# Side-chain swaps in a minibinder against a HIT family protein

The target is a HIT family protein from Bacteroidota.

Target sequence: MASIFSRIIAGEIPCYRVAETERAIAFLDIRPLTEGHTLVVPKAEVDSIFDLDSQDYQAVFDLVRAVAEAQKAVVPCTRIGLTVLGFEVPHAHVHVVPLRSEADLNFANPKLQLDSLELEGIAKRLRAAILVESL

Starting binder sequence: MKRLDVEVPIDPDDTEEEIRKKQRKKAREVLGKNGDARKLIFSWDKEPNGDLEAWVSYDGKRYVFRREGNVFVLYEER

This is the structural model for those sequences.
Amino acid sequence: MASIFSRIIAGEIPCYRVAETERAIAFLDIRPLTEGHTLVVPKAEVDSIFDLDSQDYQAVFDLVRAVAEAQKAVVPCTRIGLTVLGFEVPHAHVHVVPLRSEADLNFANPKLQLDSLELEGIAKRLRAAILVESL
Amino acid sequence: MKRLDVEVPIDPDDTEEEIRKKQRKKAREVLGKNGDARKLIFSWDKEPNGDLEAWVSYDGKRYVFRREGNVFVLYEER
Repeated sequence: MASIFSRIIAGEIPCYRVAETERAIAFLDIRPLTEGHTLVVPKAEVDSIFDLDSQDYQAVFDLVRAVAEAQKAVVPCTRIGLTVLGFEVPHAHVHVVPLRSEADLNFANPKLQLDSLELEGIAKRLRAAILVESL
Repeated sequence: MKRLDVEVPIDPDDTEEEIRKKQRKKAREVLGKNGDARKLIFSWDKEPNGDLEAWVSYDGKRYVFRREGNVFVLYEER
């Protein structure tokens, strides 16, 4: 049975797309810890990020870097945090989270309540920045 | 913009994902054949008229697929 992320990748479920490469996709988390909180997901449906083959593993973290650079350009933050958890969706993914402090990276925190226009606006700004930063 | 004379036919029955797949495939064939295709970074902006403009970053350059009649045409940003 395909994961929710595989359905997003196939276009069956909409997402706030930021970028896509041959082997990976980036889209906004709709229950974000902070503005710009993004998921980077391999197109291969593998449960643990550490079970990915080398090419998929590299592709995920290459896109993580591009996303992080775009976030630094677009979102007020001090640095970018990374987290891999994987308890909720059995499909490898990296949380790429703009942080103003260590406390921001705590999944027990209340999630931001952003509407579709706000999420679309954030995604659009990240898309523009990711093209510039990757030059 | 430099027109590269590379086209993707538009099928009115295509979904957005089918359009994205065709644009990705064409970009890989044209841009990726002379380099590392995994370095292609895609993003899409939907124009008010519903057209999906695919932007592609590769090797320090930006490209865009833009609609011209019944095709998307690839341009290089100058």

Nothing here was tested at the bench: all structures and effects on binding are a model's predictions.

## The central strand, the loop and the helix

The first mutant changes binder arginine 38 to serine and serine 43 to threonine, and is predicted to be strongly affinity-enhancing. In the loop, Arg38 only grazes the target, whereas Ser38 makes a backbone hydrogen bond with target Glu22. On the second strand, Thr43 keeps the packing against target Arg127 and, with its extra methyl group, also reaches Ala19. Binder Lys39 gains a salt bridge to target Asp62. Either swap could be responsible, and together they form the template, the design on which further swaps are made.

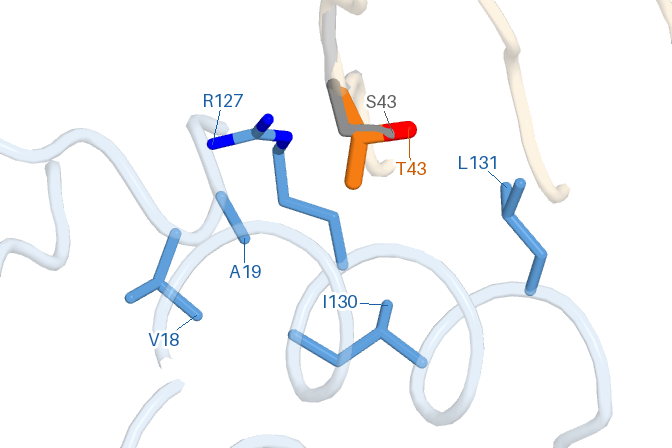
Serine 43 to threonine near target Ala19 and Arg127, with the old side chain gray, the new one orange and target residues blue. Here and below, any dashes link polar atoms that lie close in one sampled model; a bond that most other predictions lack is treated as absent in the text.

For glutamate 17 to serine with leucine 40 to lysine, the prediction is a major setback. Glu17, on the binder's helix, packs against target Ala10 and Gly11 and pairs with target Arg17. Serine trades all this for a hydrogen bond to the Ala10 backbone, and may be too small to cover the patch. Position 40 remains marginal to the interface. The template stays.

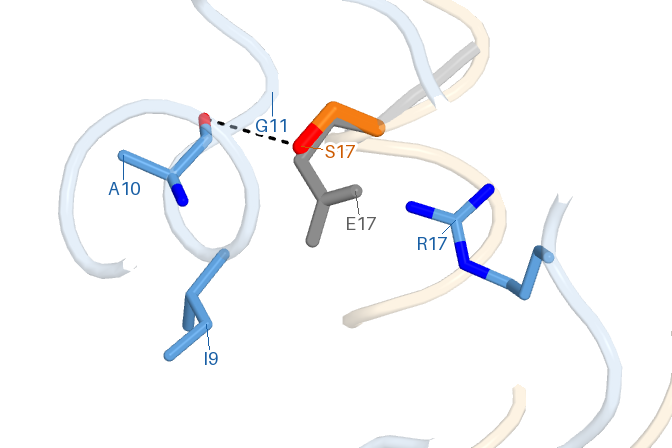
Glutamate 17 to serine, beside target Ala10, Gly11 and Arg17.

With glutamate 17 to histidine, arginine 24 to methionine, leucine 40 to methionine and glutamate 47 to leucine, modelled affinity rises. His17 also gives up the salt bridge, but its ring both hydrogen-bonds to the target's Ala10 backbone and packs on Ala10 and Gly11. Met24 still lies against target Glu20, losing a salt bridge there but also a likely repulsion from target Lys43. Positions 40 and 47 have little or no contact. All four swaps enter the template.

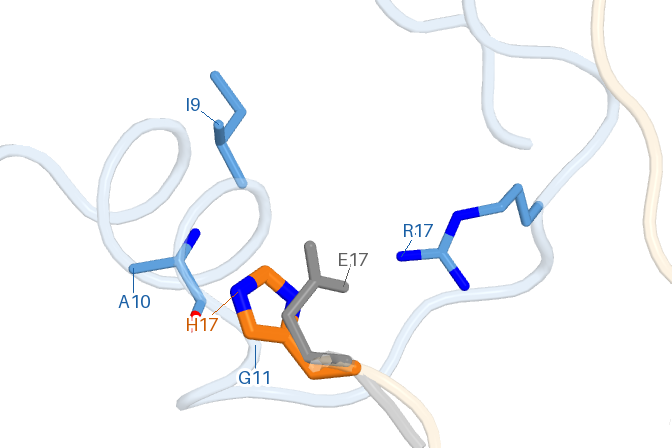
Glutamate 17 to histidine, with target Ala10, Gly11 and Arg17.

## The sheet facing the target's C-terminal end

Changing methionine 24 to valine, lysine 39 to asparagine and tryptophan 55 to valine is predicted to lower affinity sharply. Each new side chain is shorter: Val24 no longer reaches target Glu20, neutral Asn39 cannot form the salt bridge with Asp62, and Val55 leaves Leu131. Binder Ser38, Ser57 and Arg62 lose contacts too, so no single swap can be blamed.

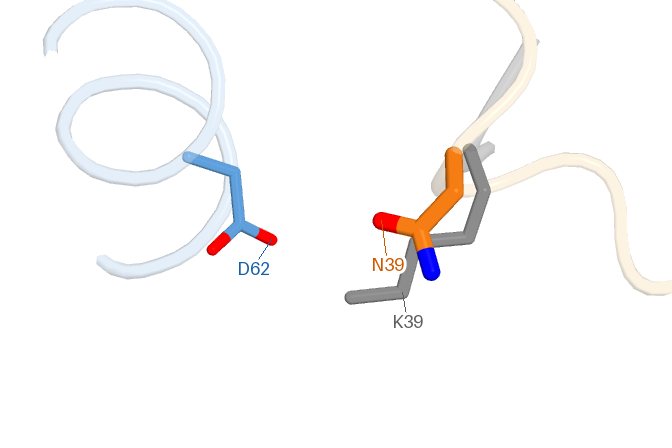
Lysine 39 to asparagine, opposite target Asp62.

Aspartate 45 to threonine with arginine 62 to histidine is a computed setback. Thr45 drops the salt bridge to target Arg127. His62 packs on target Leu131 and Leu135 as arginine does, and adds a hydrogen bond to the Leu131 backbone, while binder Thr43 shifts from Leu131 to Ile130. The lost charge pair is a possible cause, but the swaps are not tested apart.

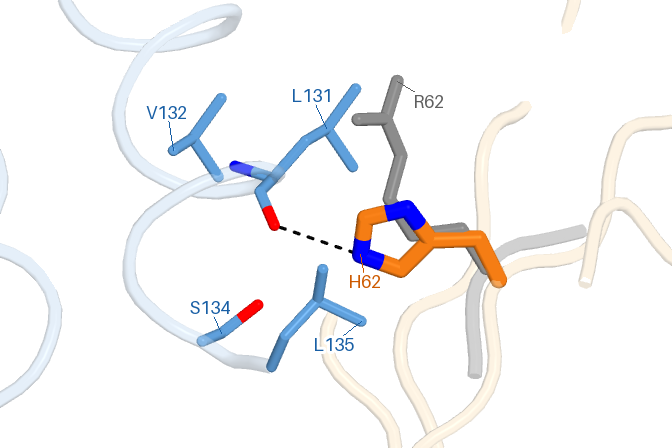
Arginine 62 to histidine, near target Leu131 and Leu135.

With arginine 62 to valine and glutamate 77 to valine, predicted affinity roughly matches the template's, and the template is kept. Val62 holds on to target Leu135 but not Leu131, and position 77 has no steady contact either way. The salt bridge from binder Asp45 to target Arg127 disappears here too, which suggests that it is dispensable.

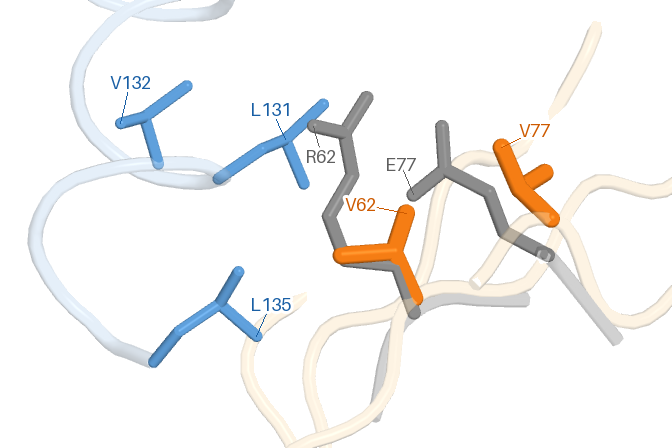
Arginine 62 to valine and glutamate 77 to valine, with target Leu131 and Leu135.

Serine 57 to valine, phenylalanine 72 to tyrosine and glutamate 76 to leucine are together modelled as affinity-enhancing. Ser57 offers a hydrogen bond to target Ser134; valine instead packs against Leu131, Ser134 and Leu135. A branched, nonpolar residue suits both a strand and this leucine-rich surface, and is the likeliest contributor, since positions 72 and 76 make no steady contact. Binder Thr43 adds packing on target Ile130 and Arg62 bonds to the Leu131 backbone, while the Asp45 salt bridge lapses. This mutant becomes the template.

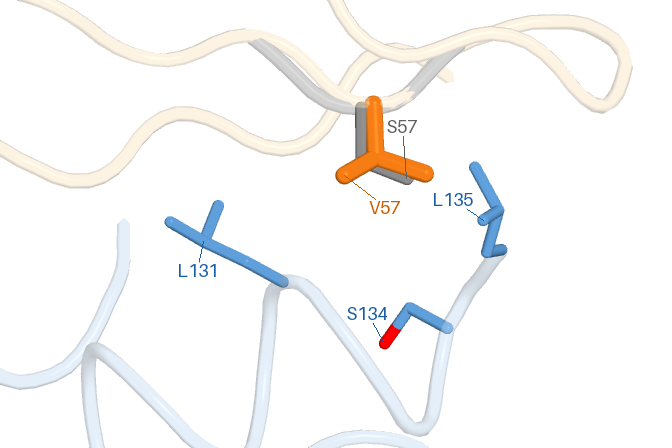
Serine 57 to valine, among target Leu131, Ser134 and Leu135.

For isoleucine 41 to alanine, lysine 61 to arginine and arginine 62 to alanine, the model predicts a large setback. Ile41 lightly touches a broad area, including target Ala19, Ala66, Ile130 and Ser134, which alanine cannot reach. Ala62 loses target Leu131, position 61 stays peripheral, and binder Ser38, Thr43 and Val57 each lose contact. Because valine is tolerated at 62, the space left at 41 is a plausible culprit.

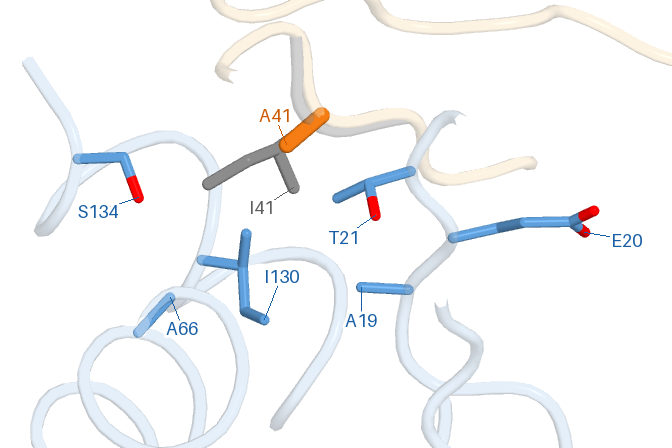
Isoleucine 41 to alanine, with target Ala19, Ala66, Ile130 and Ser134.

## The helix and loop near target Ala10 and Glu22

With histidine 17 to asparagine, serine 38 to threonine and valine 57 to alanine, expected affinity falls below the template's. Asn17 keeps the hydrogen bond to the target's Ala10 backbone but packs only on Gly11. Thr38 loses the bond to target Glu22, and Ala57 merely brushes Leu131 and Ser134. The fit seems to loosen at each site.

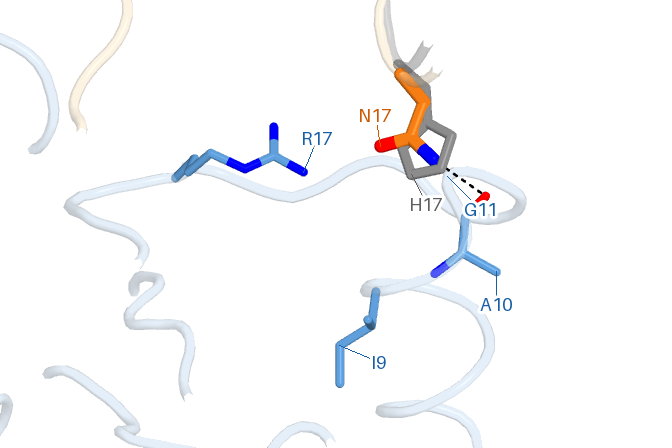
Histidine 17 to asparagine, next to target Ala10 and Gly11.

The mutant with histidine 17 to valine, serine 38 to lysine and glycine 60 to lysine is predicted to be affinity-lowering. Val17 packs on target Ala10, but its side chain cannot hydrogen-bond. Lys38 exchanges the backbone bond with target Glu22 for packing there and a bond to Gln55, bringing a positive charge near Arg23. Binder Lys39 loses its salt bridge, Asp45 regains its own, and position 60 hardly touches the target.

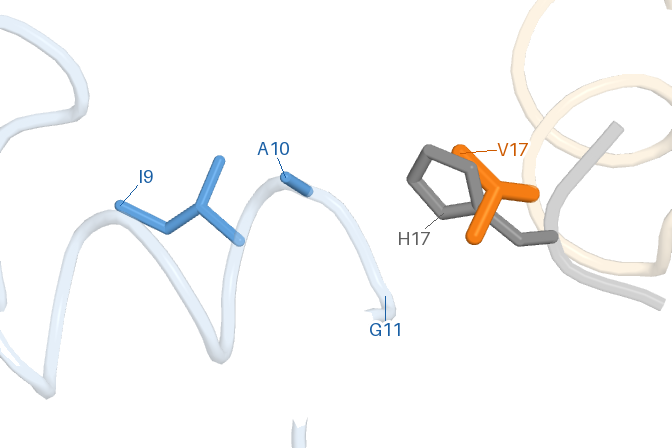
Histidine 17 to valine, facing target Ile9, Ala10 and Gly11.

## The surface around target Arg17, Ala19 and Glu20

Arginine 20 to glutamate with isoleucine 41 to glycine is a severe predicted setback. Binder Glu20 turns a like-charge encounter with target Arg17 into a salt bridge, which should help. Gly41, however, has no side chain and makes a strand more flexible. Nearby, binder Phe42 stops packing on target Glu20, and Thr43 leaves Ala19 and Arg127, bonding to the Val18 backbone instead. Like the alanine mutant, this suggests that position 41 supports the strand's fit.

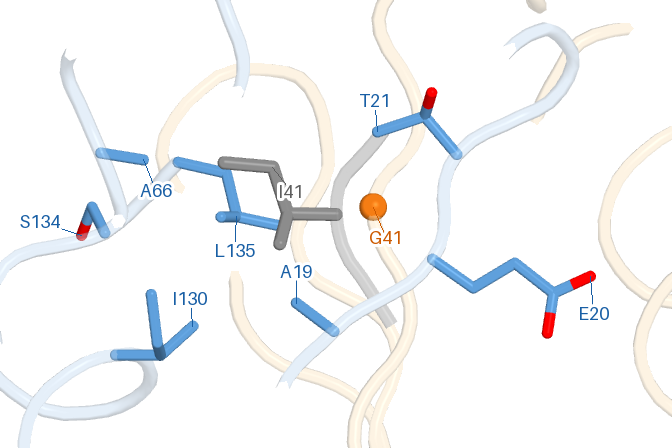
Isoleucine 41 to glycine, with target Ala19, Glu20, Thr21 and Ile130.

With histidine 17 to aspartate and tryptophan 55 to leucine, computed affinity drops steeply. Asp17 loses the hydrogen bond and packing at target Ala10 and Gly11, and apparently is too short to pair with target Arg17 as glutamate does. Leu55 still packs on target Leu131. The contacts point toward position 17, though the smaller residue at 55 may also matter.

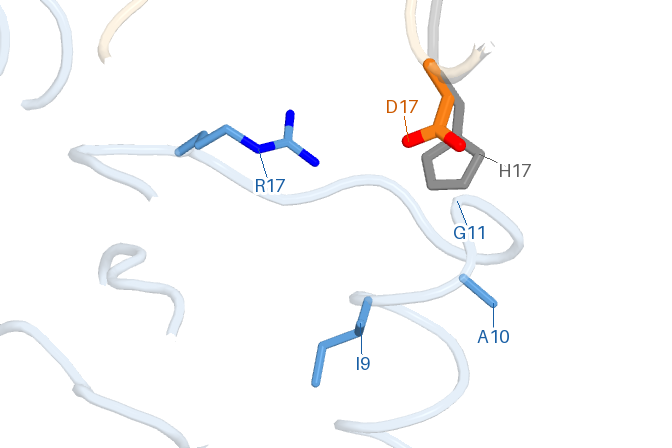
Histidine 17 to aspartate, near target Ala10, Gly11 and Arg17.

Methionine 24 to histidine with threonine 43 to glutamate is modelled as strongly affinity-lowering. His24 loses touch with target Glu20. Glu43 gains a salt bridge with target Arg17 but gives up Ile130, and binder Trp44 loses its backbone hydrogen bond with target Arg127. Binder Arg20 and Ser38 also lose contacts. A long, charged residue may sit poorly in the partly nonpolar site that threonine fills.

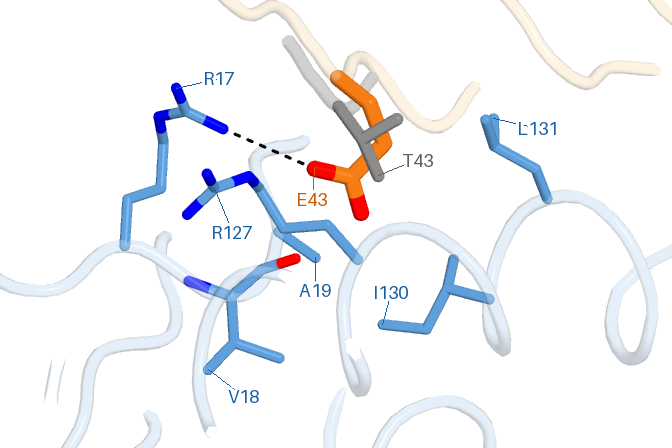
Threonine 43 to glutamate, among target Arg17, Ala19, Arg127 and Ile130.

For phenylalanine 42 to tyrosine and tryptophan 44 to arginine, the forecast is a large setback. The backbone hydrogen bonds to target Glu20 and Arg127 survive, but the side-chain packing does not. Tyr42 no longer rests on Glu20, and Arg44 replaces a broad ring lying over target Arg17 and Glu20 with a positive charge close to Arg17. Salt bridges gained by binder Arg20 and Asp45 evidently do not compensate.

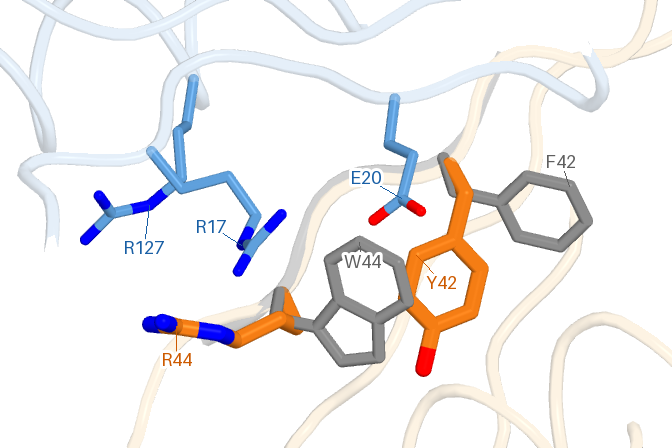
Tryptophan 44 to arginine and phenylalanine 42 to tyrosine, with target Arg17, Glu20 and Arg127.

## The strands over target Ile130 and Leu131

With alanine 37 to leucine, lysine 39 to glutamate, threonine 43 to serine and lysine 61 to tyrosine, predicted affinity decreases. Leu37 gains packing on target Glu22, but binder Ser38 loses its bond there, and Glu39 sets a negative charge beside target Asp62. Ser43 bonds to the target's Val18 backbone, yet packs only on Leu131, releasing Ala19, Arg127 and Ile130. Tyr61 stays peripheral. Charge reversal and the missing methyl group are both plausible costs.

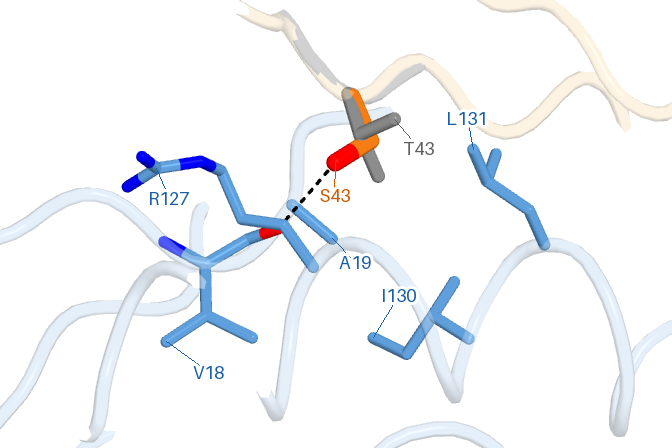
Threonine 43 to serine, with target Val18, Ala19, Arg127 and Leu131.

Threonine 43 to serine, tryptophan 55 to lysine and valine 57 to tryptophan are computed to be affinity-lowering. Ser43 now packs only on target Arg127, and Lys55 loses Leu131. Trp57 packs on Ile130 and Leu131 and bonds to the Ile130 backbone, but gives up Ser134 and Leu135. Binder Arg62 also loses Leu131, so a large ring at 57 does not seem to replace what its neighbors supplied.

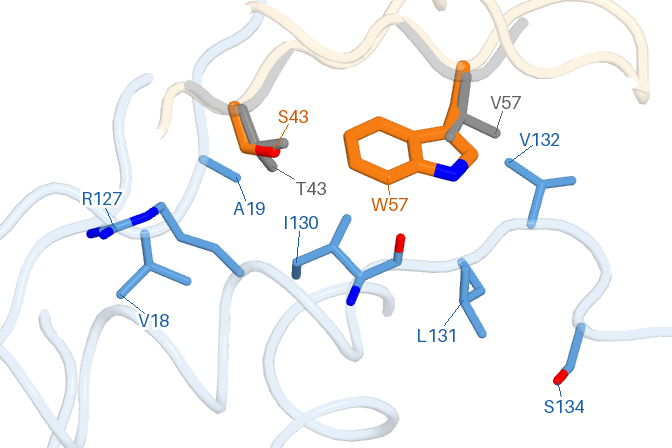
Valine 57 to tryptophan and threonine 43 to serine, near target Arg127, Ile130 and Leu131.

For histidine 17 to asparagine, arginine 28 to lysine, tryptophan 55 to threonine and valine 57 to leucine, the prediction is a setback. Asn17 again keeps its hydrogen bond while losing packing on target Ala10. Lys28 and Thr55 retain their predecessors' contacts with target Glu22 and Leu131. Leu57 trades target Ser134 for Ile130, which binder Thr43 lets go. These modest shifts do not clearly explain the decline.

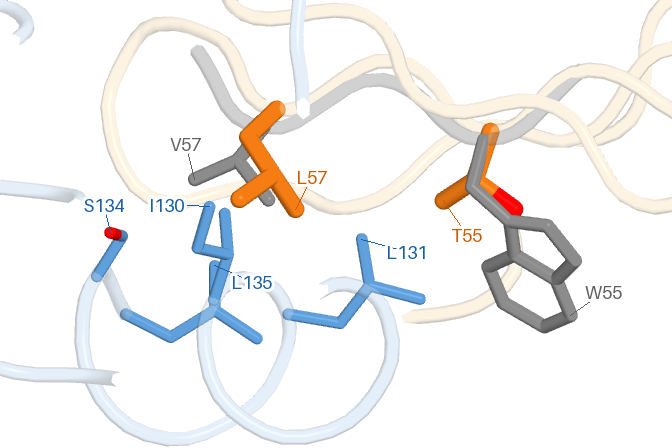
Valine 57 to leucine and tryptophan 55 to threonine, with target Ile130, Leu131, Ser134 and Leu135.

## What the target wants from a binder

The best design is the template that took in valine 57, tyrosine 72 and leucine 76. It is predicted to bind far better than the starting binder, with a confidently modelled interface.

Final binder sequence: MKRLDVEVPIDPDDTEHEIRKKQMKKAREVLGKNGDASKMIFTWDKLPNGDLEAWVVYDGKRYVFRREGNVYVLYLER

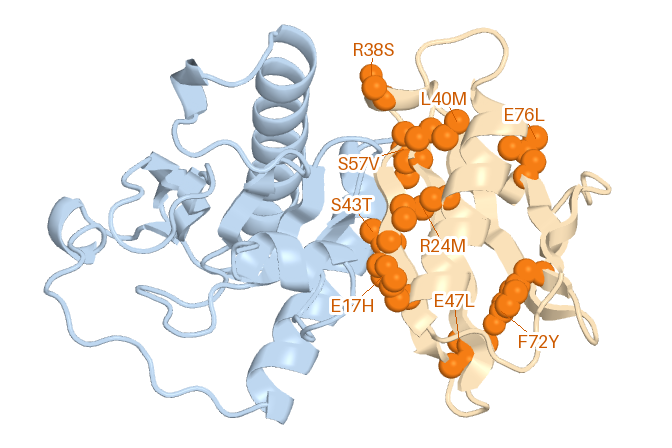
The final complex, with the target pale blue, the binder pale orange and side chains that differ from the start as orange spheres.

Since the swaps come in groups, preferences at single positions are inferences. The predictions favor a central binder strand with a bulky, nonpolar Ile41, aromatic Phe42 and Trp44 over target Glu20 and Arg17, and a compact, branched Thr43 reaching Ala19, Arg127, Ile130 and Leu131. Over the target's Leu131 and Leu135, they favor a large ring at binder position 55 and a modest hydrophobic residue, valine, at 57. Position 62 accepts arginine or valine.

On the binder's helix, they favor His17, which both packs and hydrogen-bonds at target Ala10, and a long, flexible Met24 against target Glu20. In the loop, they favor a small Ser38 by target Glu22 and a positive Lys39 opposite Asp62.

They argue against shrinking binder positions 41 or 55, placing charges at 43 or 44, reversing the charge at 39, or trading close packing for a new salt bridge.